A site built from helices, with aliphatic and aromatic side chains lying among small polar ones, poses a double chemical problem: a binder has to cover the greasy surface without stranding the polar groups it shields from water. The site here belongs to bacterial 30S ribosomal protein S20, and the binder is a 77-residue minibinder with three helices. The interfaces described are generated by a model, and the effects on binding are predicted by evaluating those structures, so neither is measured.

Target sequence: MNADIKKAAGALKTIWSYSQIFTFNTLRRALILGRYTLICGQQQRLRRAQRRLGGAVLQSLEKGEVNPMLTEAVKDALEKAKAIKAGKDKHYQTINTLREKIRTACASVASGQ

Starting binder: SELEKIIEKYNKKFDKKIEEVLKRIEKSGGKGAEEQIEKYVMGLQKEMARELAESIAKELSPAEAAILKKYFLSPFQ

Predicted complex (target, then binder):
């Protein structure tokens, strides 16, 4: 294999390596965008759950409850709101993981040249 | 994981075919080398991207899968 062919082989391997890094980072960016759309939906659900919680507290107070937080209705509404918030927070954690993987891949390309 | 297996599969495909592509370029005296490189590399990249998208979409919500199709695969079409 002559010197021109060895040079072309090296260029091909380099181009292939960069194409794989580009492909994975494009995938990660698309997944991050998808997670943000889920977060938007969960924020709407959380607002509704928070309104239901407020309604349950108000209803308990109108019935003369001394501590609404001890009623079954308020406990159920609170647990639902907490579950939605936990799911939303998990999506943010996944976004942060994906961002770190993108940063690491970009740093690897810069240092491995 | 399944993604790592897909990557390894395409790395092996690339390594196996690189000598064939280089032999074609050598026979042509370097004529059309850029086109051959682009066609081969872009073809493998497109196939790998499609397989990655299919593997990941199994675990995605419909909203996420739509985002994947629109924003991940589009650059490789």
């Amino acid at each position: 294999m002559n010197a021109d062919i060895k040079k072309a082989a090296g260029a091909l391997k380099t181009i292939w390596s960069y194409s794989q890094i580009f492909t994975f980072n494009t995938l990660r960016r698309a997944l991050i965008l998808g997670r943000y759309t889920l977060i938007c939906g969960q924020q709407q659900r959380l607002r509704r759950a928070q309104r239901r919680l407020g309604g349950a507290v108000l209803q308990s107070l109108e019935k003369g409850e001394v501590n609404p937080m001890l009623t079954e209705a308020v406990k159920d509404a609170l647990e639902k709101a907490k579950a939605i918030k936990a799911g939303k927070d998990k999506h943010y954690q996944t976004i942060n993981t994906l961002r770190e993987k993108i940063r690491t891949a970009c740093a690897s390309v810069a240092s491995g040249q | 994981s399944e993604l790592e297996k897909i990557i390894e599969k395409y790395n092996k495909k690339f390594d196996k075919k690189i000598e064939e592509v280089l032999k074609r370029i050598e026979k042509s005296g370097g004529k059309g080398a850029e086109e051959q490189i682009e066609k081969y590399v872009m073809g493998l990249q497109k196939e790998m991207a499609r397989e990655l998208a299919e593997s990941i979409a199994k675990e995605l919500s419909p909203a996420e899968a739509a985002i994947l199709k629109k924003y991940f695969l589009s650059p490789f079409q």

Each design makes one substitution in the parent sequence, meaning the best sequence up to that point.

I18->T, in helix 1 of the binder, is predicted to improve binding. The model cannot place the starting binder reliably, whereas the variant settles on the target with T18 just grazing target L12. So faint a contact suggests that the benefit comes from removing isoleucine's bulk more than from anything threonine adds. T18 enters the parent sequence.

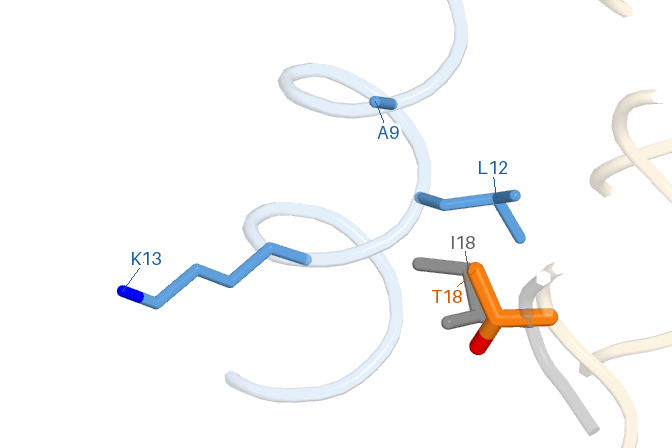
I18->T beside target A9, L12 and K13, with the old side chain in gray, the new one in orange and target residues in blue. The close-ups each come from a single predicted structure, whose polar contacts are dashed; the discussion ignores those that don't recur across predictions.

I67->F, in helix 3, is computed to be strongly unfavorable. The isoleucine lies against target L33, G34 and T37, and with phenylalanine the binder has no dependable placement. Glycine lets a neighboring helix approach closely, and a rigid aromatic ring may be too large for that spacing. I67 stays.

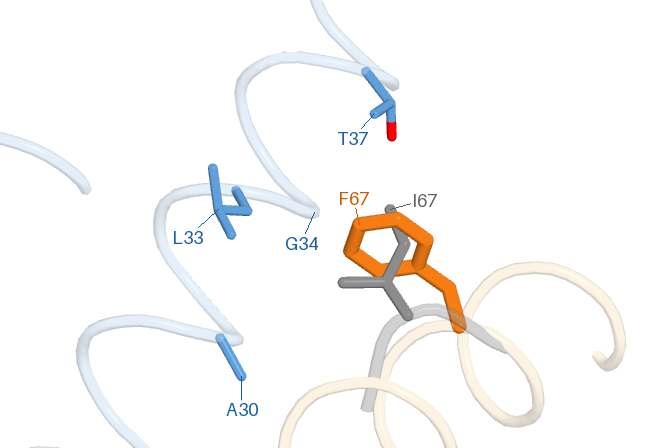
I67->F with target A30, L33, G34 and T37.

With F14->S in helix 1, the design is far less likely to bind, by the model. The phenylalanine ring spans target L12, K13 and W16, while the serine variant yields no well-defined complex. A small hydroxyl side chain presumably leaves this largely nonpolar surface uncovered, and the substitution is dropped.

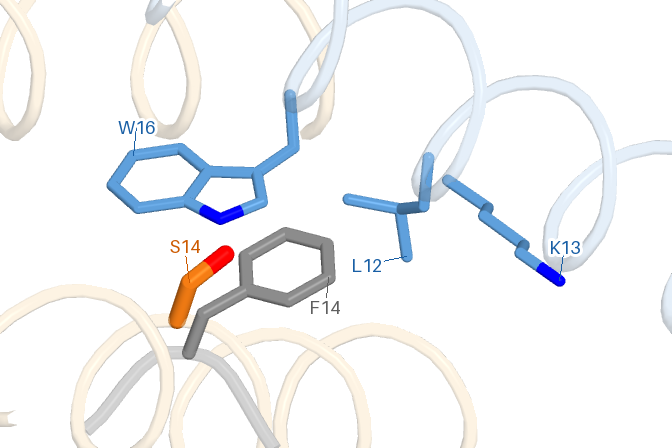
F14->S laid onto the parent's pose, near target L12, K13 and W16.

I25->Y, further along helix 1, is predicted to impair binding. Neither side chain touches the target consistently, but contacts disappear elsewhere: binder L22 with target A8, binder V41 with target I15, and binder F76 with target T23. The larger ring may shift how the binder's helices sit, though nothing at the position itself explains the result. The parent sequence keeps I25.

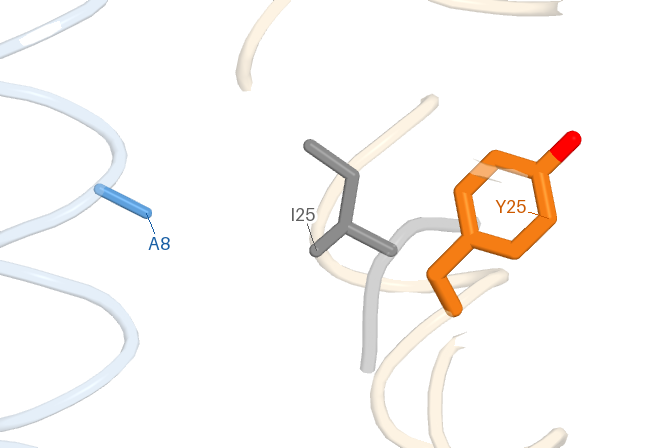
I25->Y and target A8.

In helix 2, V41->S is computed to be highly unfavorable. Valine rests against target I15 and W16, and after the substitution the model finds no convincing arrangement of the two chains. Serine is both smaller and more polar, so it probably gives up hydrophobic contact while bringing a hydroxyl into greasy surroundings. V41 is retained.

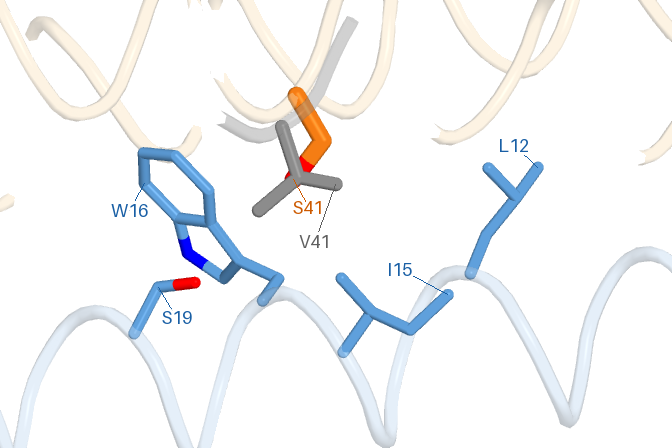
V41->S among target L12, I15, W16 and S19.

Y71->F, in helix 3, makes the design less likely to bind, by the model. Either ring meets target L33, and the differences lie elsewhere. Binder D15 gains a salt bridge to target K13, and binder T18 and L68 reach target A9 and L27, respectively. Meanwhile binder V41, E64 and I67 lose their respective contacts with target I15, G34 and L33. This mixed exchange gives no clear reason for the outcome, but it shows how widely a modelled interface can respond to removing a hydroxyl. Tyrosine stays.

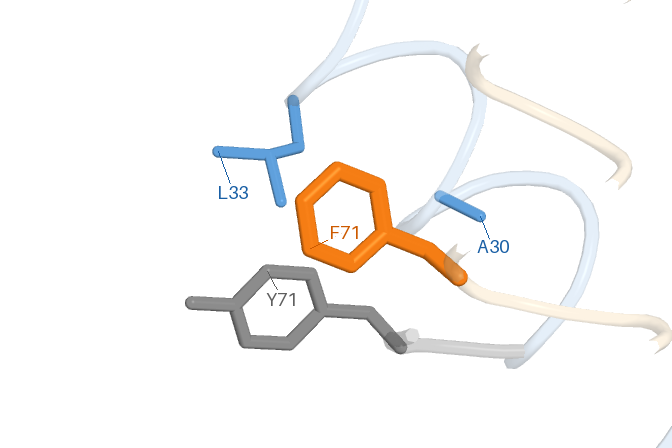
Y71->F next to target A30 and L33.

Q45->M, in helix 2, is computed to be unfavorable. Glutamine forms hydrogen bonds to target S19 and T23, whereas the position of the methionine variant on the target is uncertain. Methionine has a similar reach but no amide, so the likely cost is leaving these target hydroxyls without a good partner. It is not carried forward.

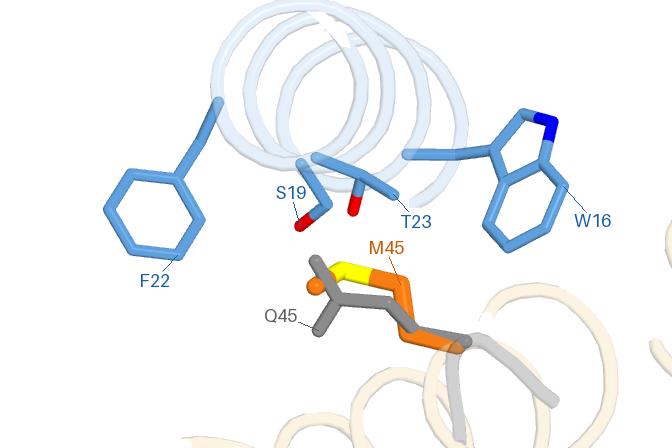
Q45->M with target W16, S19, F22 and T23.

F72->V, in helix 3, is predicted to impair binding severely. The ring covers target T23, T26 and L27, and with valine no reliable complex emerges. Threonines offer methyl groups as well as hydroxyls, making this patch a reasonable seat for an aromatic ring, and valine is probably too short to span it. F72 remains.

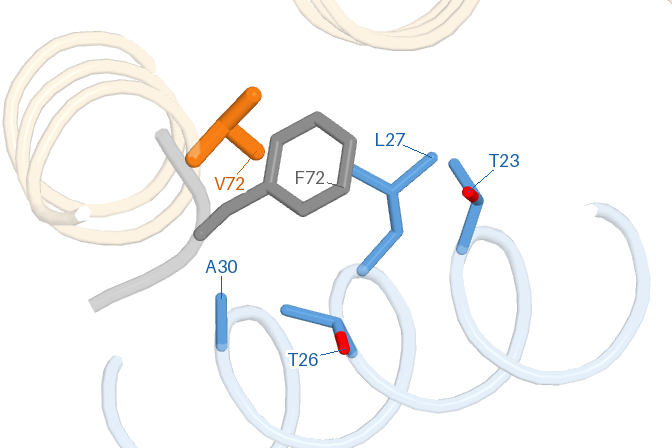
F72->V facing target T23, T26, L27 and A30.

By the model, F14->M leaves the design much less likely to bind. In place of the ring's contacts with target L12, K13 and W16, there is again no settled interface. Since methionine is nonpolar and serine polar, hydrophobicity alone seems insufficient here, and the flat, rigid shape of phenylalanine may be what counts. The parent sequence is unchanged.

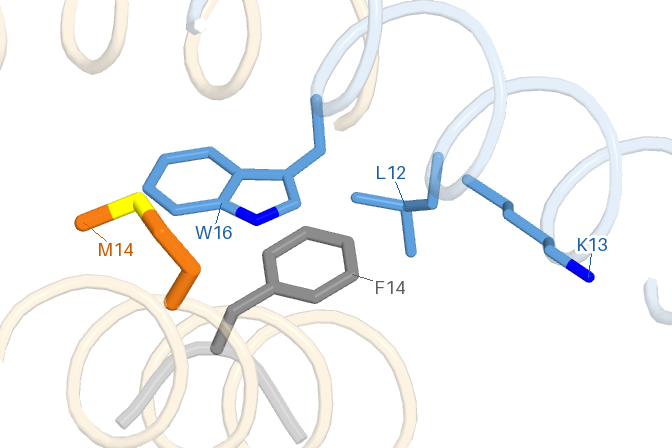
F14->M superimposed on the parent's pose, with target L12, K13 and W16.

V41->F is computed to be very unfavorable. Where valine fits against target I15 and W16, phenylalanine leaves the model unable to seat the binder with any certainty. The side chain is still hydrophobic, which points to crowding as the cause, and it is set aside.

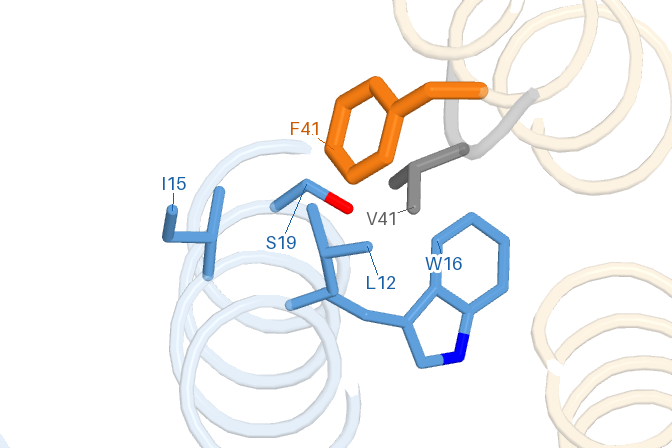
V41->F beside target L12, I15, W16 and S19.

V41->A is predicted to impair binding greatly. Trimming the branches that reach toward target I15 and W16 also leaves the complex poorly defined. Alanine brings no hydroxyl, so polarity cannot be the whole story at this position. Taken together, serine, phenylalanine and alanine suggest a space that needs filling but has little room beyond valine, which stays.

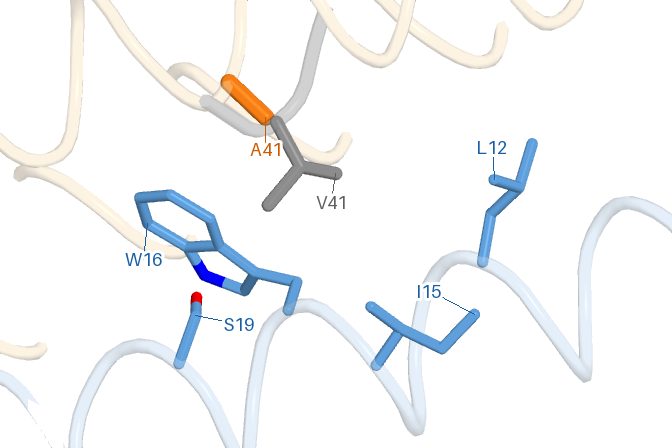
V41->A with target L12, I15, W16 and S19.

With N11->L, in helix 1, the design is far less likely to bind, by the model. Asparagine makes hydrogen bonds to target W16 and Q20, and the leucine variant has no trustworthy placement. The two side chains are similar in size, so the missing amide is the probable reason. Even tryptophan has a polar group, its ring NH, that can help fix a partner's orientation. N11 is kept.

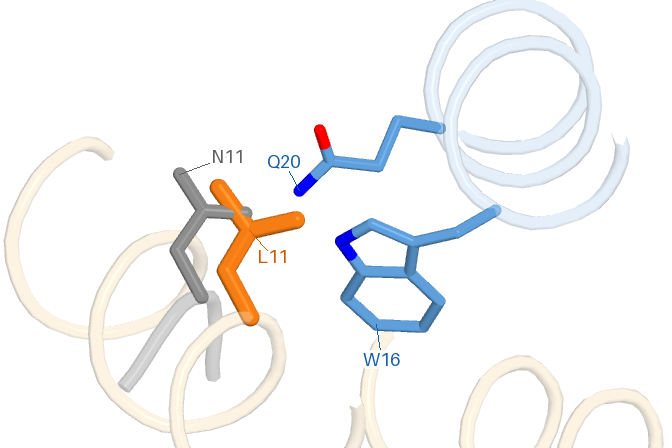
N11->L laid onto the parent's pose, near target W16 and Q20.

T18->S is predicted to improve binding by a large margin. Threonine only brushes target L12, while the smaller serine sits against it. Losing a methyl group may let helix 1 come closer, an inference consistent with the whole progression from isoleucine through threonine to serine. S18 becomes part of the parent sequence.

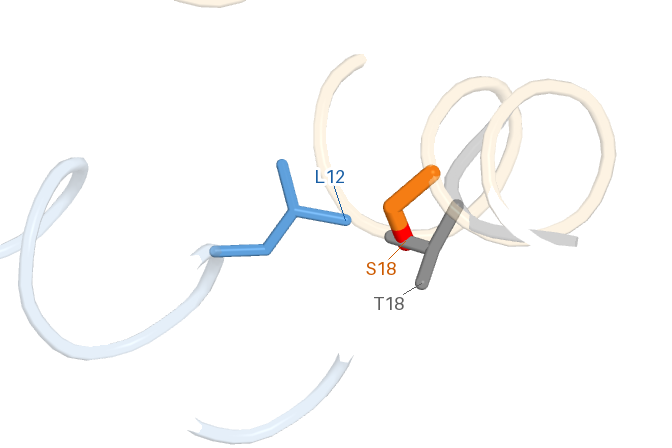
T18->S and target L12.

I7->E, early in helix 1, is computed to be favorable. Both residues contact target F24, which glutamate can do through its methylene groups while leaving its charge in water. Elsewhere, binder Q45 trades a hydrogen bond to the backbone of target S19 for one to target Q20. Binder M48 gains contact with target F24 and binder L52 with target L27, while binder F76 loses target F22. The benefit may therefore come from a better seating of helix 2. E7 is carried forward alongside S18.

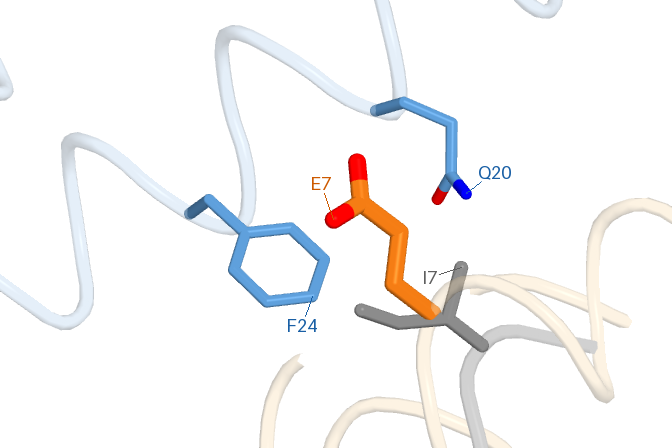
I7->E beside target Q20 and F24.

Q45->Y makes the design much less likely to bind, by the model. In the parent sequence, glutamine now lies against target W16 and S19 and forms hydrogen bonds to target Q20 and T23. Tyrosine touches target S19 and T23 and keeps the bond to T23, but gives up target W16 and Q20. Binder Y40, M48 and I56 also lose target L12, T23 and L31, respectively. New contacts from binder L3 to target F24 and from binder E4 to target K101 and R28, the latter a salt bridge, do not compensate. As with methionine, the inference is that this position needs an amide able to link neighboring polar groups, and Q45 stays.

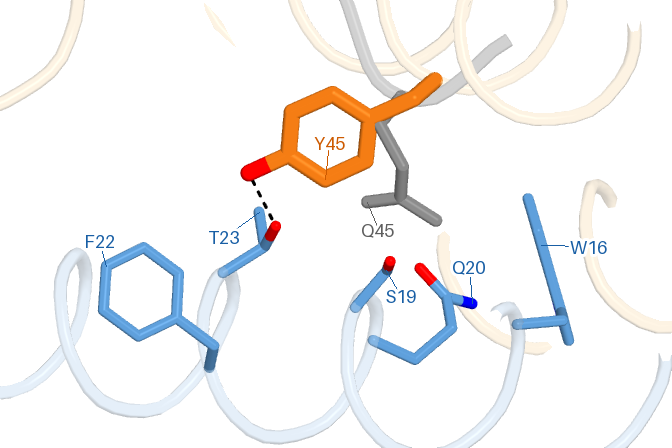
Q45->Y among target W16, S19, Q20, F22 and T23.

M48->N, in helix 2, is computed to be roughly neutral. Methionine stretches across target Q20, T23 and F24, whereas asparagine makes a hydrogen bond to target Q20. Binder Q45 adds a hydrogen bond to target S19, binder L3 meets target L27, and binder P75 meets target F22. These gains plausibly offset the lost packing, and the parent sequence keeps M48.

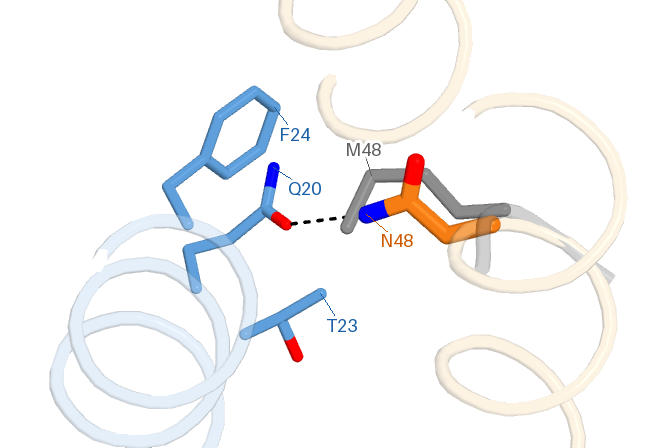
M48->N with target Q20, T23 and F24.

The best design of the series differs from the start by I7->E + I18->S. By the model, it is far more likely to bind than the starting binder, and its interface is predicted with confidence.

Final sequence: SELEKIEEKYNKKFDKKSEEVLKRIEKSGGKGAEEQIEKYVMGLQKEMARELAESIAKELSPAEAAILKKYFLSPFQ

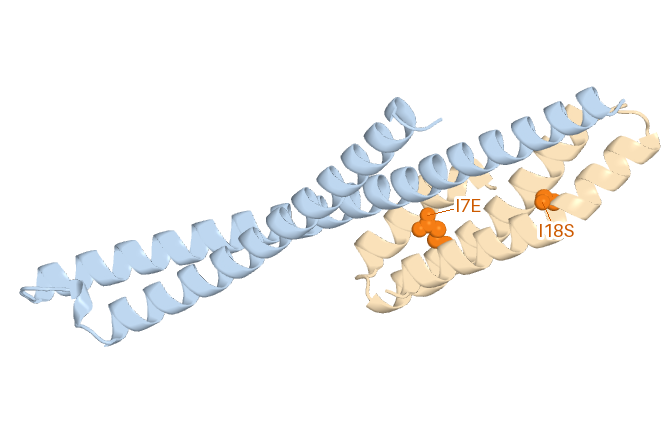
The whole final complex, with the target in pale blue, the binder in pale orange and the side chains that differ from the start as orange spheres.

For this target, the predictions favor closely fitted nonpolar side chains around a small set of hydrogen bonds. At target L12, I15 and W16, the binder does best with an aromatic ring at position 14 and a valine-sized branch at 41, with binder Y10, Y40 and L44 also touching that patch. The amides of binder N11 and Q45 supply partners for target W16, Q20 and T23. In helix 3, the preferred residues are F72 over target T23, T26 and L27, I67 against target L33 and G34, and Y71 beside target L33. Binder L52, I56 and L60 extend the nonpolar contact toward target L31, although no design tests them.

The predictions also favor a small serine at binder position 18 and glutamate over isoleucine at 7, while position 48 accepts either methionine or asparagine. They argue against removing the rings at 14 and 72, shrinking V41, replacing the amides at 11 and 45, taking the hydroxyl from Y71, and introducing bulky aromatics at 25, 41 or 67.